# Antibody changes at a charged helical site on a DUF465 protein

The site on this DUF465 domain-containing protein from an Acidobacteriota bacterium mixes glutamates, lysines and arginines with leucines along its helices. An antibody Fv must cover the nonpolar side chains without stranding the neighboring charges. All structures and outcomes here are computed, with no laboratory measurement behind them.

Target sequence: MAVDTESIEALFPKNGELRELSVEHHKLDERLEELTKRHFLSKPEQVEQTNLKKLKLKIKDRIESIVREHRSDTVASGE

Starting Fv: VH: EVQLVESGGGLVQPGGSLRLSCAASGFTVSLYAMHWVRQAPGKGLEWVGALGIDGSEYYNSNLKSRFTISRDTSKNTVYLQMNSLRAEDTAVYYCARALSILLPLVFGYWGQGTLVTVSS VL: DIQMTQSPSSLSASVGDRVTITCRASESIDYGLSWYQQKPGKAPKLLIYNAKYLQSGVPSRFSGSGSGTDFTLTISSLQPEDFATYYCKQESGDSSTFGQGTKVEIK

Predicted complex (target, then binder):
Amino acid sequence: MAVDTESIEALFPKNGELRELSVEHHKLDERLEELTKRHFLSKPEQVEQTNLKKLKLKIKDRIESIVREHRSDTVASGE
Amino acid sequence: EVQLVESGGGLVQPGGSLRLSCAASGFTVSLYAMHWVRQAPGKGLEWVGALGIDGSEYYNSNLKSRFTISRDTSKNTVYLQMNSLRAEDTAVYYCARALSILLPLVFGYWGQGTLVTVSS
Amino acid sequence: DIQMTQSPSSLSASVGDRVTITCRASESIDYGLSWYQQKPGKAPKLLIYNAKYLQSGVPSRFSGSGSGTDFTLTISSLQPEDFATYYCKQESGDSSTFGQGTKVEIK
Repeated sequence: MAVDTESIEALFPKNGELRELSVEHHKLDERLEELTKRHFLSKPEQVEQTNLKKLKLKIKDRIESIVREHRSDTVASGE
Repeated sequence: EVQLVESGGGLVQPGGSLRLSCAASGFTVSLYAMHWVRQAPGKGLEWVGALGIDGSEYYNSNLKSRFTISRDTSKNTVYLQMNSLRAEDTAVYYCARALSILLPLVFGYWGQGTLVTVSS
Repeated sequence: DIQMTQSPSSLSASVGDRVTITCRASESIDYGLSWYQQKPGKAPKLLIYNAKYLQSGVPSRFSGSGSGTDFTLTISSLQPEDFATYYCKQESGDSSTFGQGTKVEIK
């Protein structure tokens, strides 16, 4: 992720969507780690793993977009 | 704050059509499963259908040929297109969002509902 | 489709009573059951998901139990704000099915 965790967490009081997405990203990571530890995956689990990887990327992109919007707003307001 | 606001309800004649809107704020609609649920006057809750994160559409089997769910991500809005309306479609229609990405069939957030009345 | 049958259809109770509502699925849904509360003129509100987990902001007097086909919602000490209609709903498959509802009325 282009923005570090501490910078993202500093925005949590100001942005509820960012807070929620950070929780969702963590939950997807936990589920992916669980699937990765298995010796083999069923067909539904293989589909789940692929879908979770795609969702994780979408969440990461939205998080970065929110952070960039906040940095742009901060510069415009003067720091 | 997650908010859902339904609109577009009203009086329509049998055989007519109506499009309901669910305007979302506080989250991105394409990242969560979105649902429509209806409730006829004095009756229980009935699931209408869903739009999954991947764009897959799911419908109550009794309704699927007449109803279509879609979304417009640029407006952060979900739609319910209802065609060939019948008196039994008279209900309050609720929009609901999944509680989380991993719980797509748990309805964590609900709008206030919009009333559709199908009557001559 | 999986059928969800609630009982009773209605009940009368006094403030402070212990209230138990049951929900039966026509086939096993493991732990995949949620409970919703609805007051007149309002949208439903999620109480419990995955049979037993309390949603944020829901008072601890609400609890859920069960697995497979038989599920229970319990209100340990009924409060005035708990008079409402309660629905169970299965969380599995490509469809979503509600029970018919249980109306809890003041005695």

Numbering is sequential along each chain. Initially, heavy-chain T28, Y32, R97 and I101 make polar contacts with target E17, E20, E24 and R62, while heavy-chain L31, I53, I101 and L102 supply nonpolar contact. Each trial is compared with the parent sequence, the best design so far, which is replaced only when a variant improves on it.

## Heavy-chain L31F/I53L

Consider L31F/I53L, which tends to leave predicted binding alone. In CDR-H1, L31 rests against target K58 and R62, and the larger phenylalanine also reaches L21, L55 and I59. In CDR-H2, either side chain meets target L55. Heavy-chain T28 loses its hydrogen bond to target R62, possibly offsetting the wider coverage.

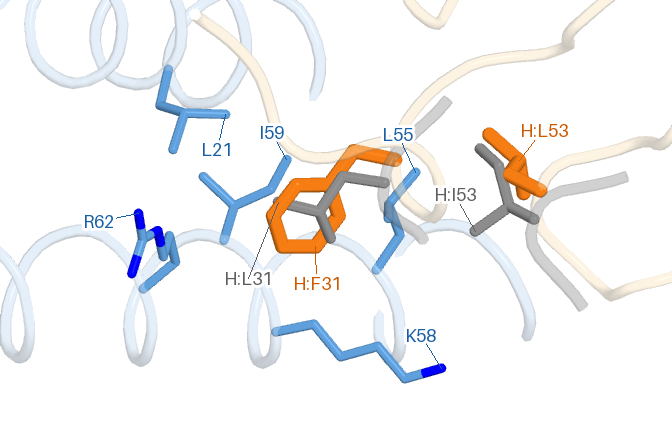
Heavy-chain L31F/I53L beside target L21, L55, K58, I59 and R62, with old side chains gray, new ones orange and target residues blue. The close-ups each come from a single predicted structure, whose polar contacts are dashed; the text follows the consensus of the predictions, so the two can differ.

## Heavy-chain T28H/I101H

The T28H/I101H variant is predicted to bind worse. T28 hydrogen-bonds to target E17 and R62, while I101 in CDR-H3 lies against E24 and I59 and bonds to E24 through its backbone. The antibody now docks differently, with H28 disengaged and H101 grazing target H25 and D29. Bulky, polar imidazoles may fit one or both positions poorly.

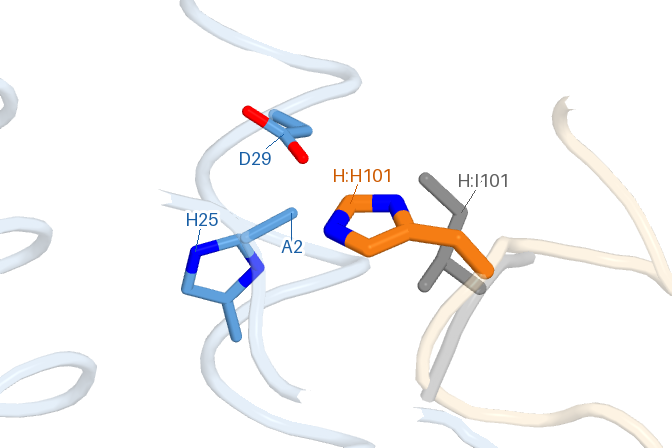
Heavy-chain I101H near target A2, H25 and D29, with the old binder superimposed on the new pose.

## Heavy-chain Y32I/Y109I

For Y32I/Y109I, the predicted result is a loss relative to the parent sequence. Y32 hydrogen-bonds to target E20 and E24 and leans on E24, whereas Y109 only brushes E20. The variant cannot be placed reliably, so its contacts are unknown. Branched isoleucines may substitute poorly for flat rings.

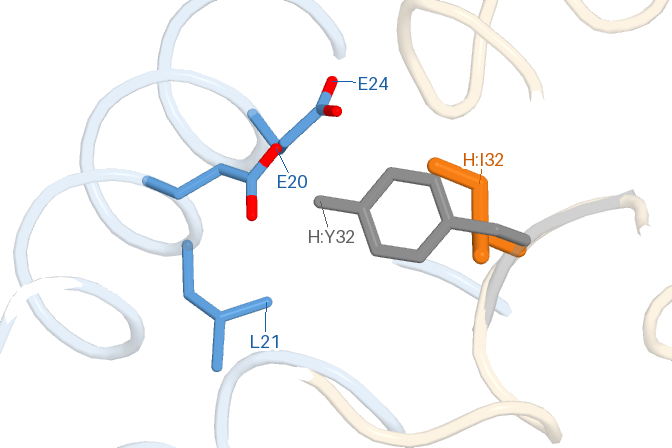
Heavy-chain Y32I on the earlier pose, beside target E20, L21 and E24.

## Heavy-chain L31I/I101P

L31I/I101P is probably a worse binder by prediction, and its placement is uncertain. Isoleucine reshapes the side chain facing target K58 and R62. Proline lacks an amide hydrogen and constrains the loop, which could disrupt the backbone bond from position 101 to target E24.

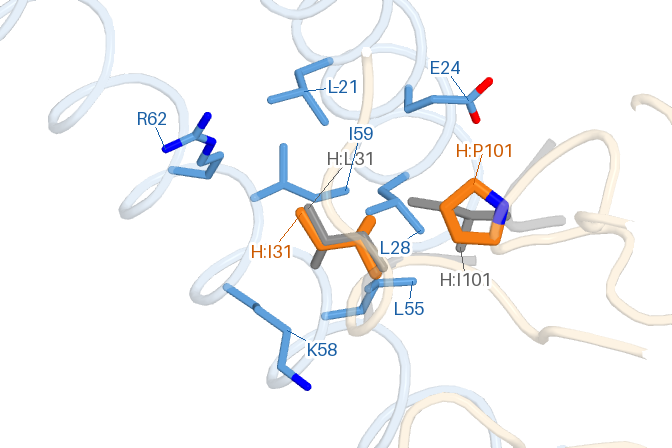
Heavy-chain L31I/I101P with target L21, E24, L28, L55, K58, I59 and R62.

## Heavy-chain F27V/Y109G

Modelled with the target, F27V/Y109G appears to be a much weaker binder. Both original rings make only marginal contact, F27 with target E17 and E20 and Y109 with E20, yet no dependable complex emerges without them. They may support the loops from within the antibody.

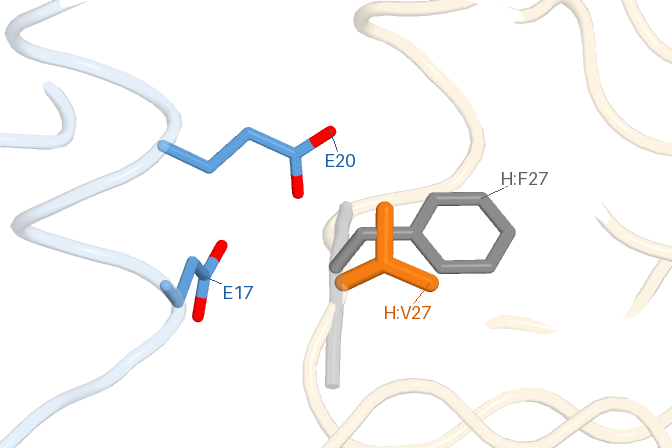
Heavy-chain F27V near target E17 and E20.

## Heavy-chain T28R/L31Y

T28R/L31Y counts as a large loss in predicted binding, with no reliable docking. Arginine replaces the compact hydroxyl side chain that bridges target E17 and R62, and might crowd or repel R62. Tyrosine adds bulk near target K58, although the earlier tolerance of phenylalanine here argues against a ring alone being the problem.

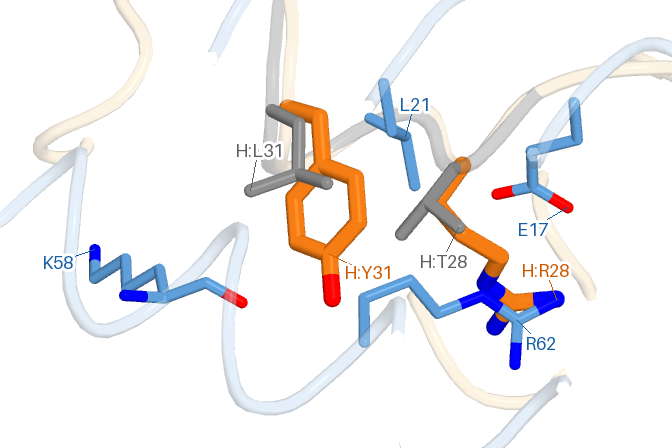
Heavy-chain T28R/L31Y on the earlier pose, beside target E17, L21, K58 and R62.

## Heavy-chain G26S/L99F

G26S/L99F tends to leave modelled binding unchanged. Position 26 skims target E17 and E20 before and after. L99 grazes target E20 and E24, and F99 only E24. Both positions seem peripheral enough to accept these larger side chains.

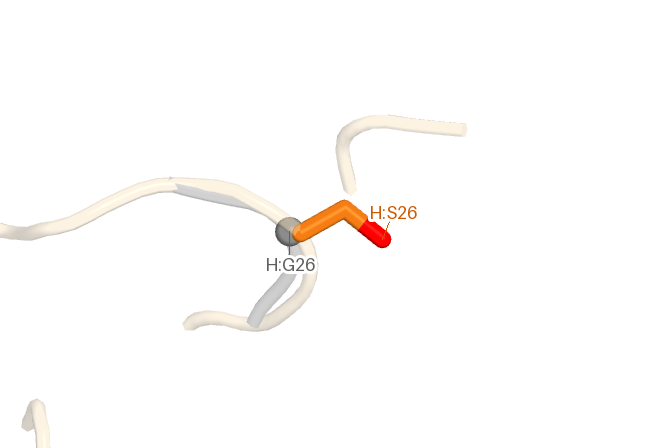
Heavy-chain G26S, with no target residue close enough to draw.

## Heavy-chain R97I/L99G/S100R/I101V

The R97I/L99G/S100R/I101V variant is expected to bind far worse, and its binding mode is unresolved. Isoleucine cannot replace the salt bridge from R97 to target E20, a plausible cause. However, the other changes also remodel CDR-H3 beside target E24, adding flexibility, moving a positive charge and trimming a side chain.

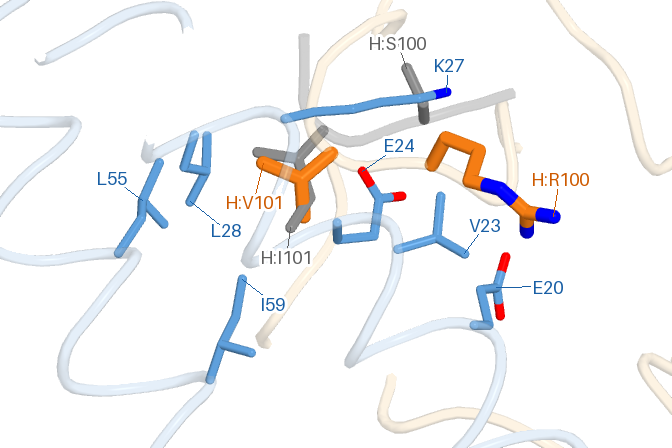
Heavy-chain I101V and S100R on the earlier pose, with target E20, V23, E24, K27, L28, L55 and I59.

## Heavy-chain S100G/L103S

For S100G/L103S, the computed result is parity with the parent sequence. Position 100 stays at the fringe of target E24, and position 103 has no lasting target contact either way. Heavy-chain Y32 loses its hydrogen bond and side-chain contact with target E24, suggesting that these are dispensable.

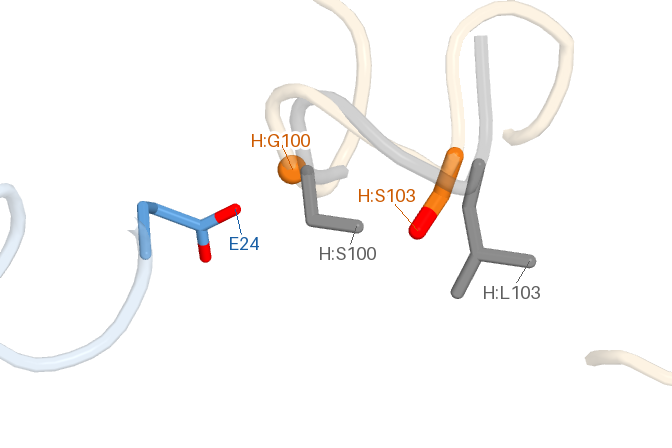
Heavy-chain S100G/L103S with target E24.

## Heavy-chain G26S/L31A/S100Q/L102V

G26S/L31A/S100Q/L102V is probably a worse binder in the model. L31 originally covers target K58 and R62, and L102 covers K27 and L28. In the variant's different pose, S26 and A31 are disengaged, Q100 hydrogen-bonds to target D29, and V102 meets S22, H25 and I63, bonding to S22 through its backbone. Shortening both leucines may weaken the hold on the original site.

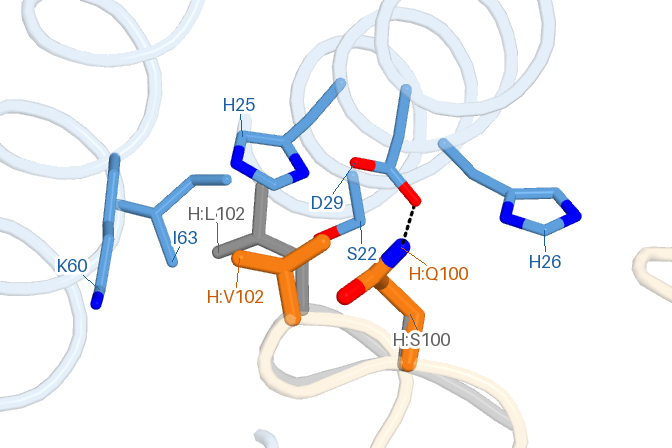
Heavy-chain L102V and S100Q near target S22, H25, H26, D29, K60 and I63, with the old binder superimposed on the new pose.

## Heavy-chain G26K/R97N

In the modelled complex, G26K/R97N seems a much weaker binder, with an uncertain orientation. Short, neutral asparagine cannot reproduce the R97 salt bridge to target E20. Lysine at position 26, on the edge of target E17 and E20, apparently does not compensate and may carry its own cost.

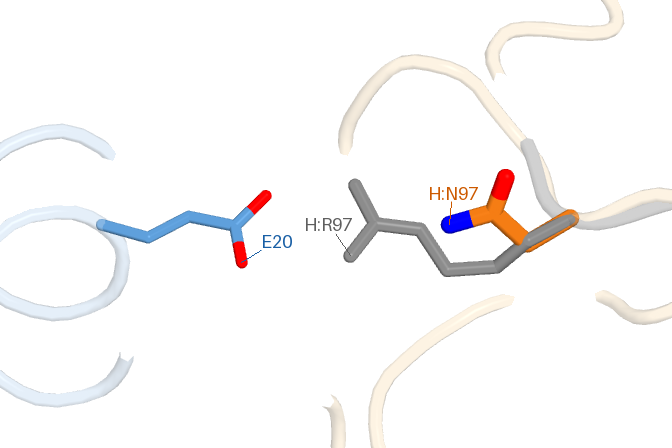
Heavy-chain R97N on the earlier pose, beside target E20.

## Heavy-chain A98P/S100G

A98P/S100G rates as neutral for predicted binding. Position 98 stays off the target, and position 100 still only brushes target E24. Heavy-chain L31 gains contact with target L21, while Y32 again lets go of E24. This part of CDR-H3 appears to accommodate proline.

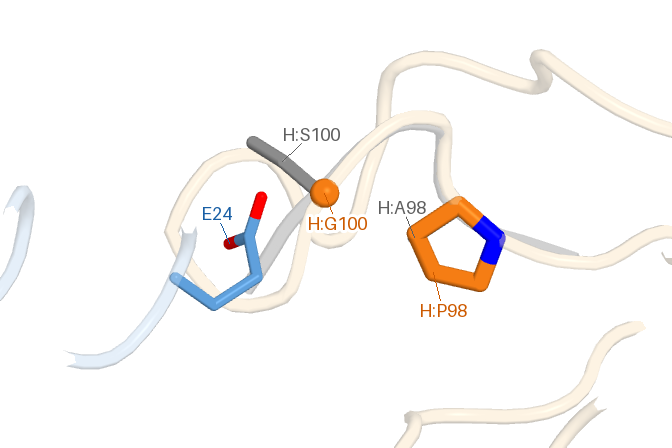
Heavy-chain S100G and A98P with target E24.

## Heavy-chain I53V/R97E/I101L/L102V

Consider I53V/R97E/I101L/L102V, which sharply worsens predicted binding and yields no trustworthy placement. Glutamate puts a negative charge where R97 pairs with target E20, making repulsion likely. The other changes shorten or reshape side chains facing target K27, L28, L55 and I59, so the charge reversal is not isolated.

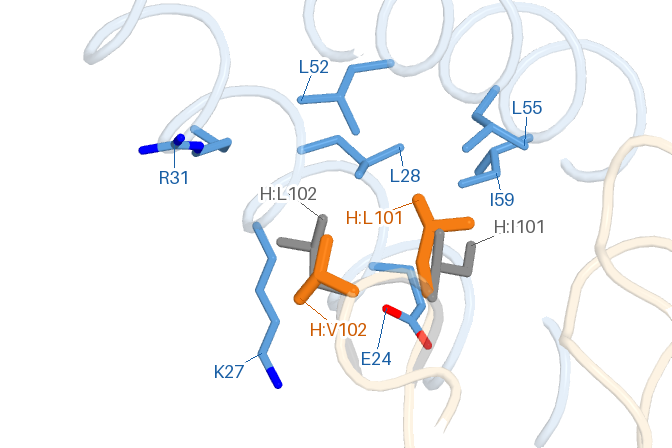
Heavy-chain L102V and I101L on the earlier pose, with target E24, K27, L28, R31, L52, L55 and I59.

## Heavy-chain Y32F/I101V

The Y32F/I101V variant is predicted to bind better. F32 gives up the tyrosine's hydrogen bonds to target E20 and E24 but lies against L21 and E24. V101 keeps the backbone bond and side-chain contact with E24, and trades I59 for L28 and L55. Heavy-chain L31 also reaches target L21 and I59, and heavy-chain S100 hydrogen-bonds to E24.

The slightly smaller pair may seat the loops more snugly on the target's leucines, though their contributions cannot be separated. Both changes enter the parent sequence.

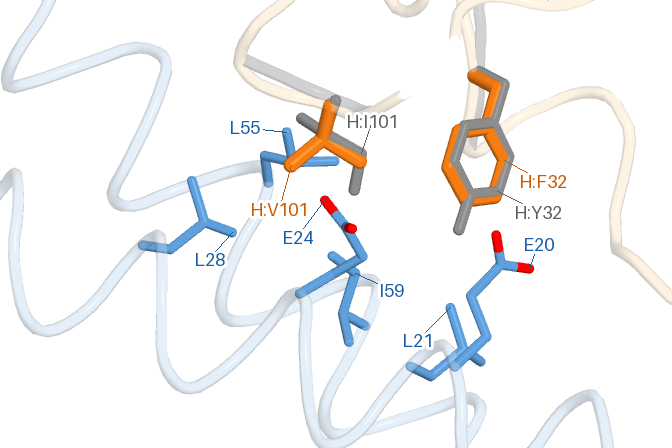
Heavy-chain I101V and Y32F with target E20, L21, E24, L28, L55 and I59.

## Heavy-chain D54L/S56D/S100G and light-chain E91D

For heavy-chain D54L/S56D/S100G with light-chain E91D, the predicted result is a gain over the parent sequence. In CDR-H2, D54 has no persistent target contact, whereas L54 rests on target N51. G100 forfeits the serine's hydrogen bond to target E24, and heavy-chain 56 and light-chain 91 remain off the target. Added nonpolar coverage by leucine is a plausible but untested explanation. All four changes carry forward.

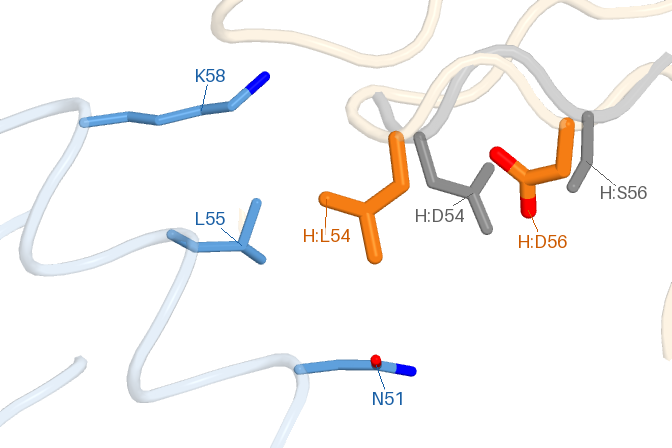
Heavy-chain D54L and S56D with target N51, L55 and K58.

## Heavy-chain T28Y/I53Y

T28Y/I53Y is probably a far worse binder by prediction, and it cannot be docked with confidence. One large ring replaces the threonine bonded to target E17 and R62, and another replaces the isoleucine against target L55. Either could crowd the interface.

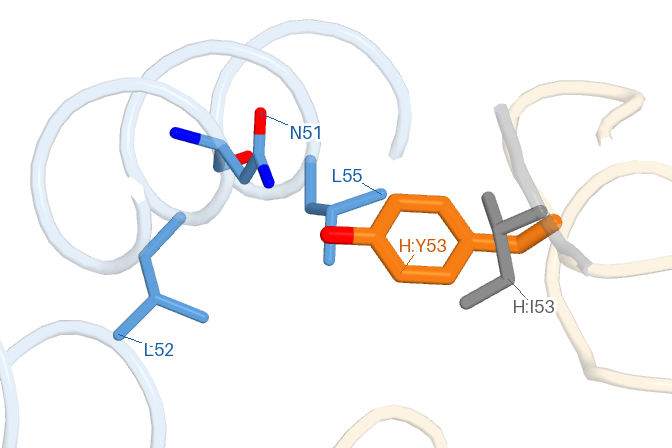
Heavy-chain I53Y on the earlier pose, beside target N51, L52 and L55.

## Heavy-chain G52Q/F107L

Modelled with the target, G52Q/F107L appears to be a stronger binder. Neither position 52 in CDR-H2 nor 107 in CDR-H3 holds a target contact before or after. Heavy-chain V101 gains target I59, while heavy-chain L102 loses target L52. These contacts do not explain the gain, which may reflect loop positioning. Both changes are kept.

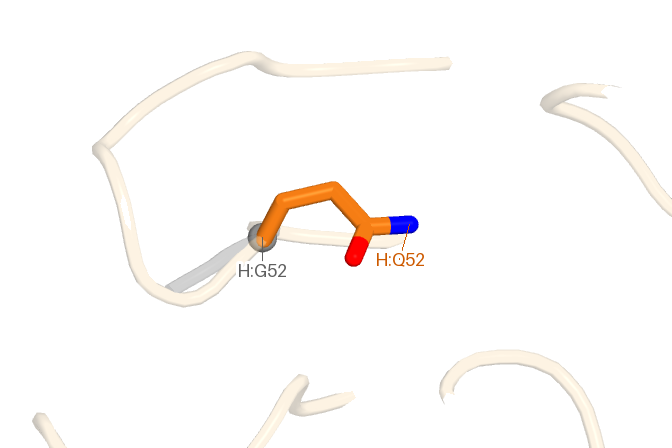
Heavy-chain G52Q, with no target residue close enough to draw.

## What this target wants from a binder

The best design carries heavy-chain Y32F/G52Q/D54L/S56D/S100G/I101V/F107L and light-chain E91D. It is predicted to bind far better than the starting Fv, with a confidently modelled interface.

Final Fv: VH: EVQLVESGGGLVQPGGSLRLSCAASGFTVSLFAMHWVRQAPGKGLEWVGALQILGDEYYNSNLKSRFTISRDTSKNTVYLQMNSLRAEDTAVYYCARALGVLLPLVLGYWGQGTLVTVSS VL: DIQMTQSPSSLSASVGDRVTITCRASESIDYGLSWYQQKPGKAPKLLIYNAKYLQSGVPSRFSGSGSGTDFTLTISSLQPEDFATYYCKQDSGDSSTFGQGTKVEIK

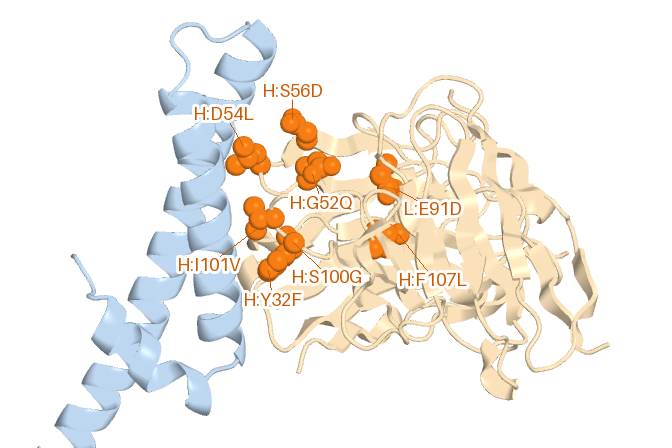
The final complex, with the target pale blue, the binder pale orange and side chains that differ from the start as orange spheres.

The predictions favor a few polar anchors on the heavy chain: arginine at 97 for target E20, a small hydrogen-bonding threonine at 28 for E17 and R62, and a backbone at 101 free to bond to E24.

Around these, they favor nonpolar side chains of moderate size. Heavy-chain L31 covers target L21 and the hydrocarbon stems of K58 and R62, and the F32 ring meets E20 and L21. Heavy-chain I53 and L54 together cover target N51, K54, L55 and K58. Heavy-chain V101 fits among target E24, L28, L55 and I59, with heavy-chain L102 against K27 and L28.

The predictions disfavor variants that replace heavy-chain R97, enlarge T28, put histidine or proline at 101, shorten L102, or remove the rings at 27, 32 or 109. Because every trial combines changes, these cautions about single positions remain inferences.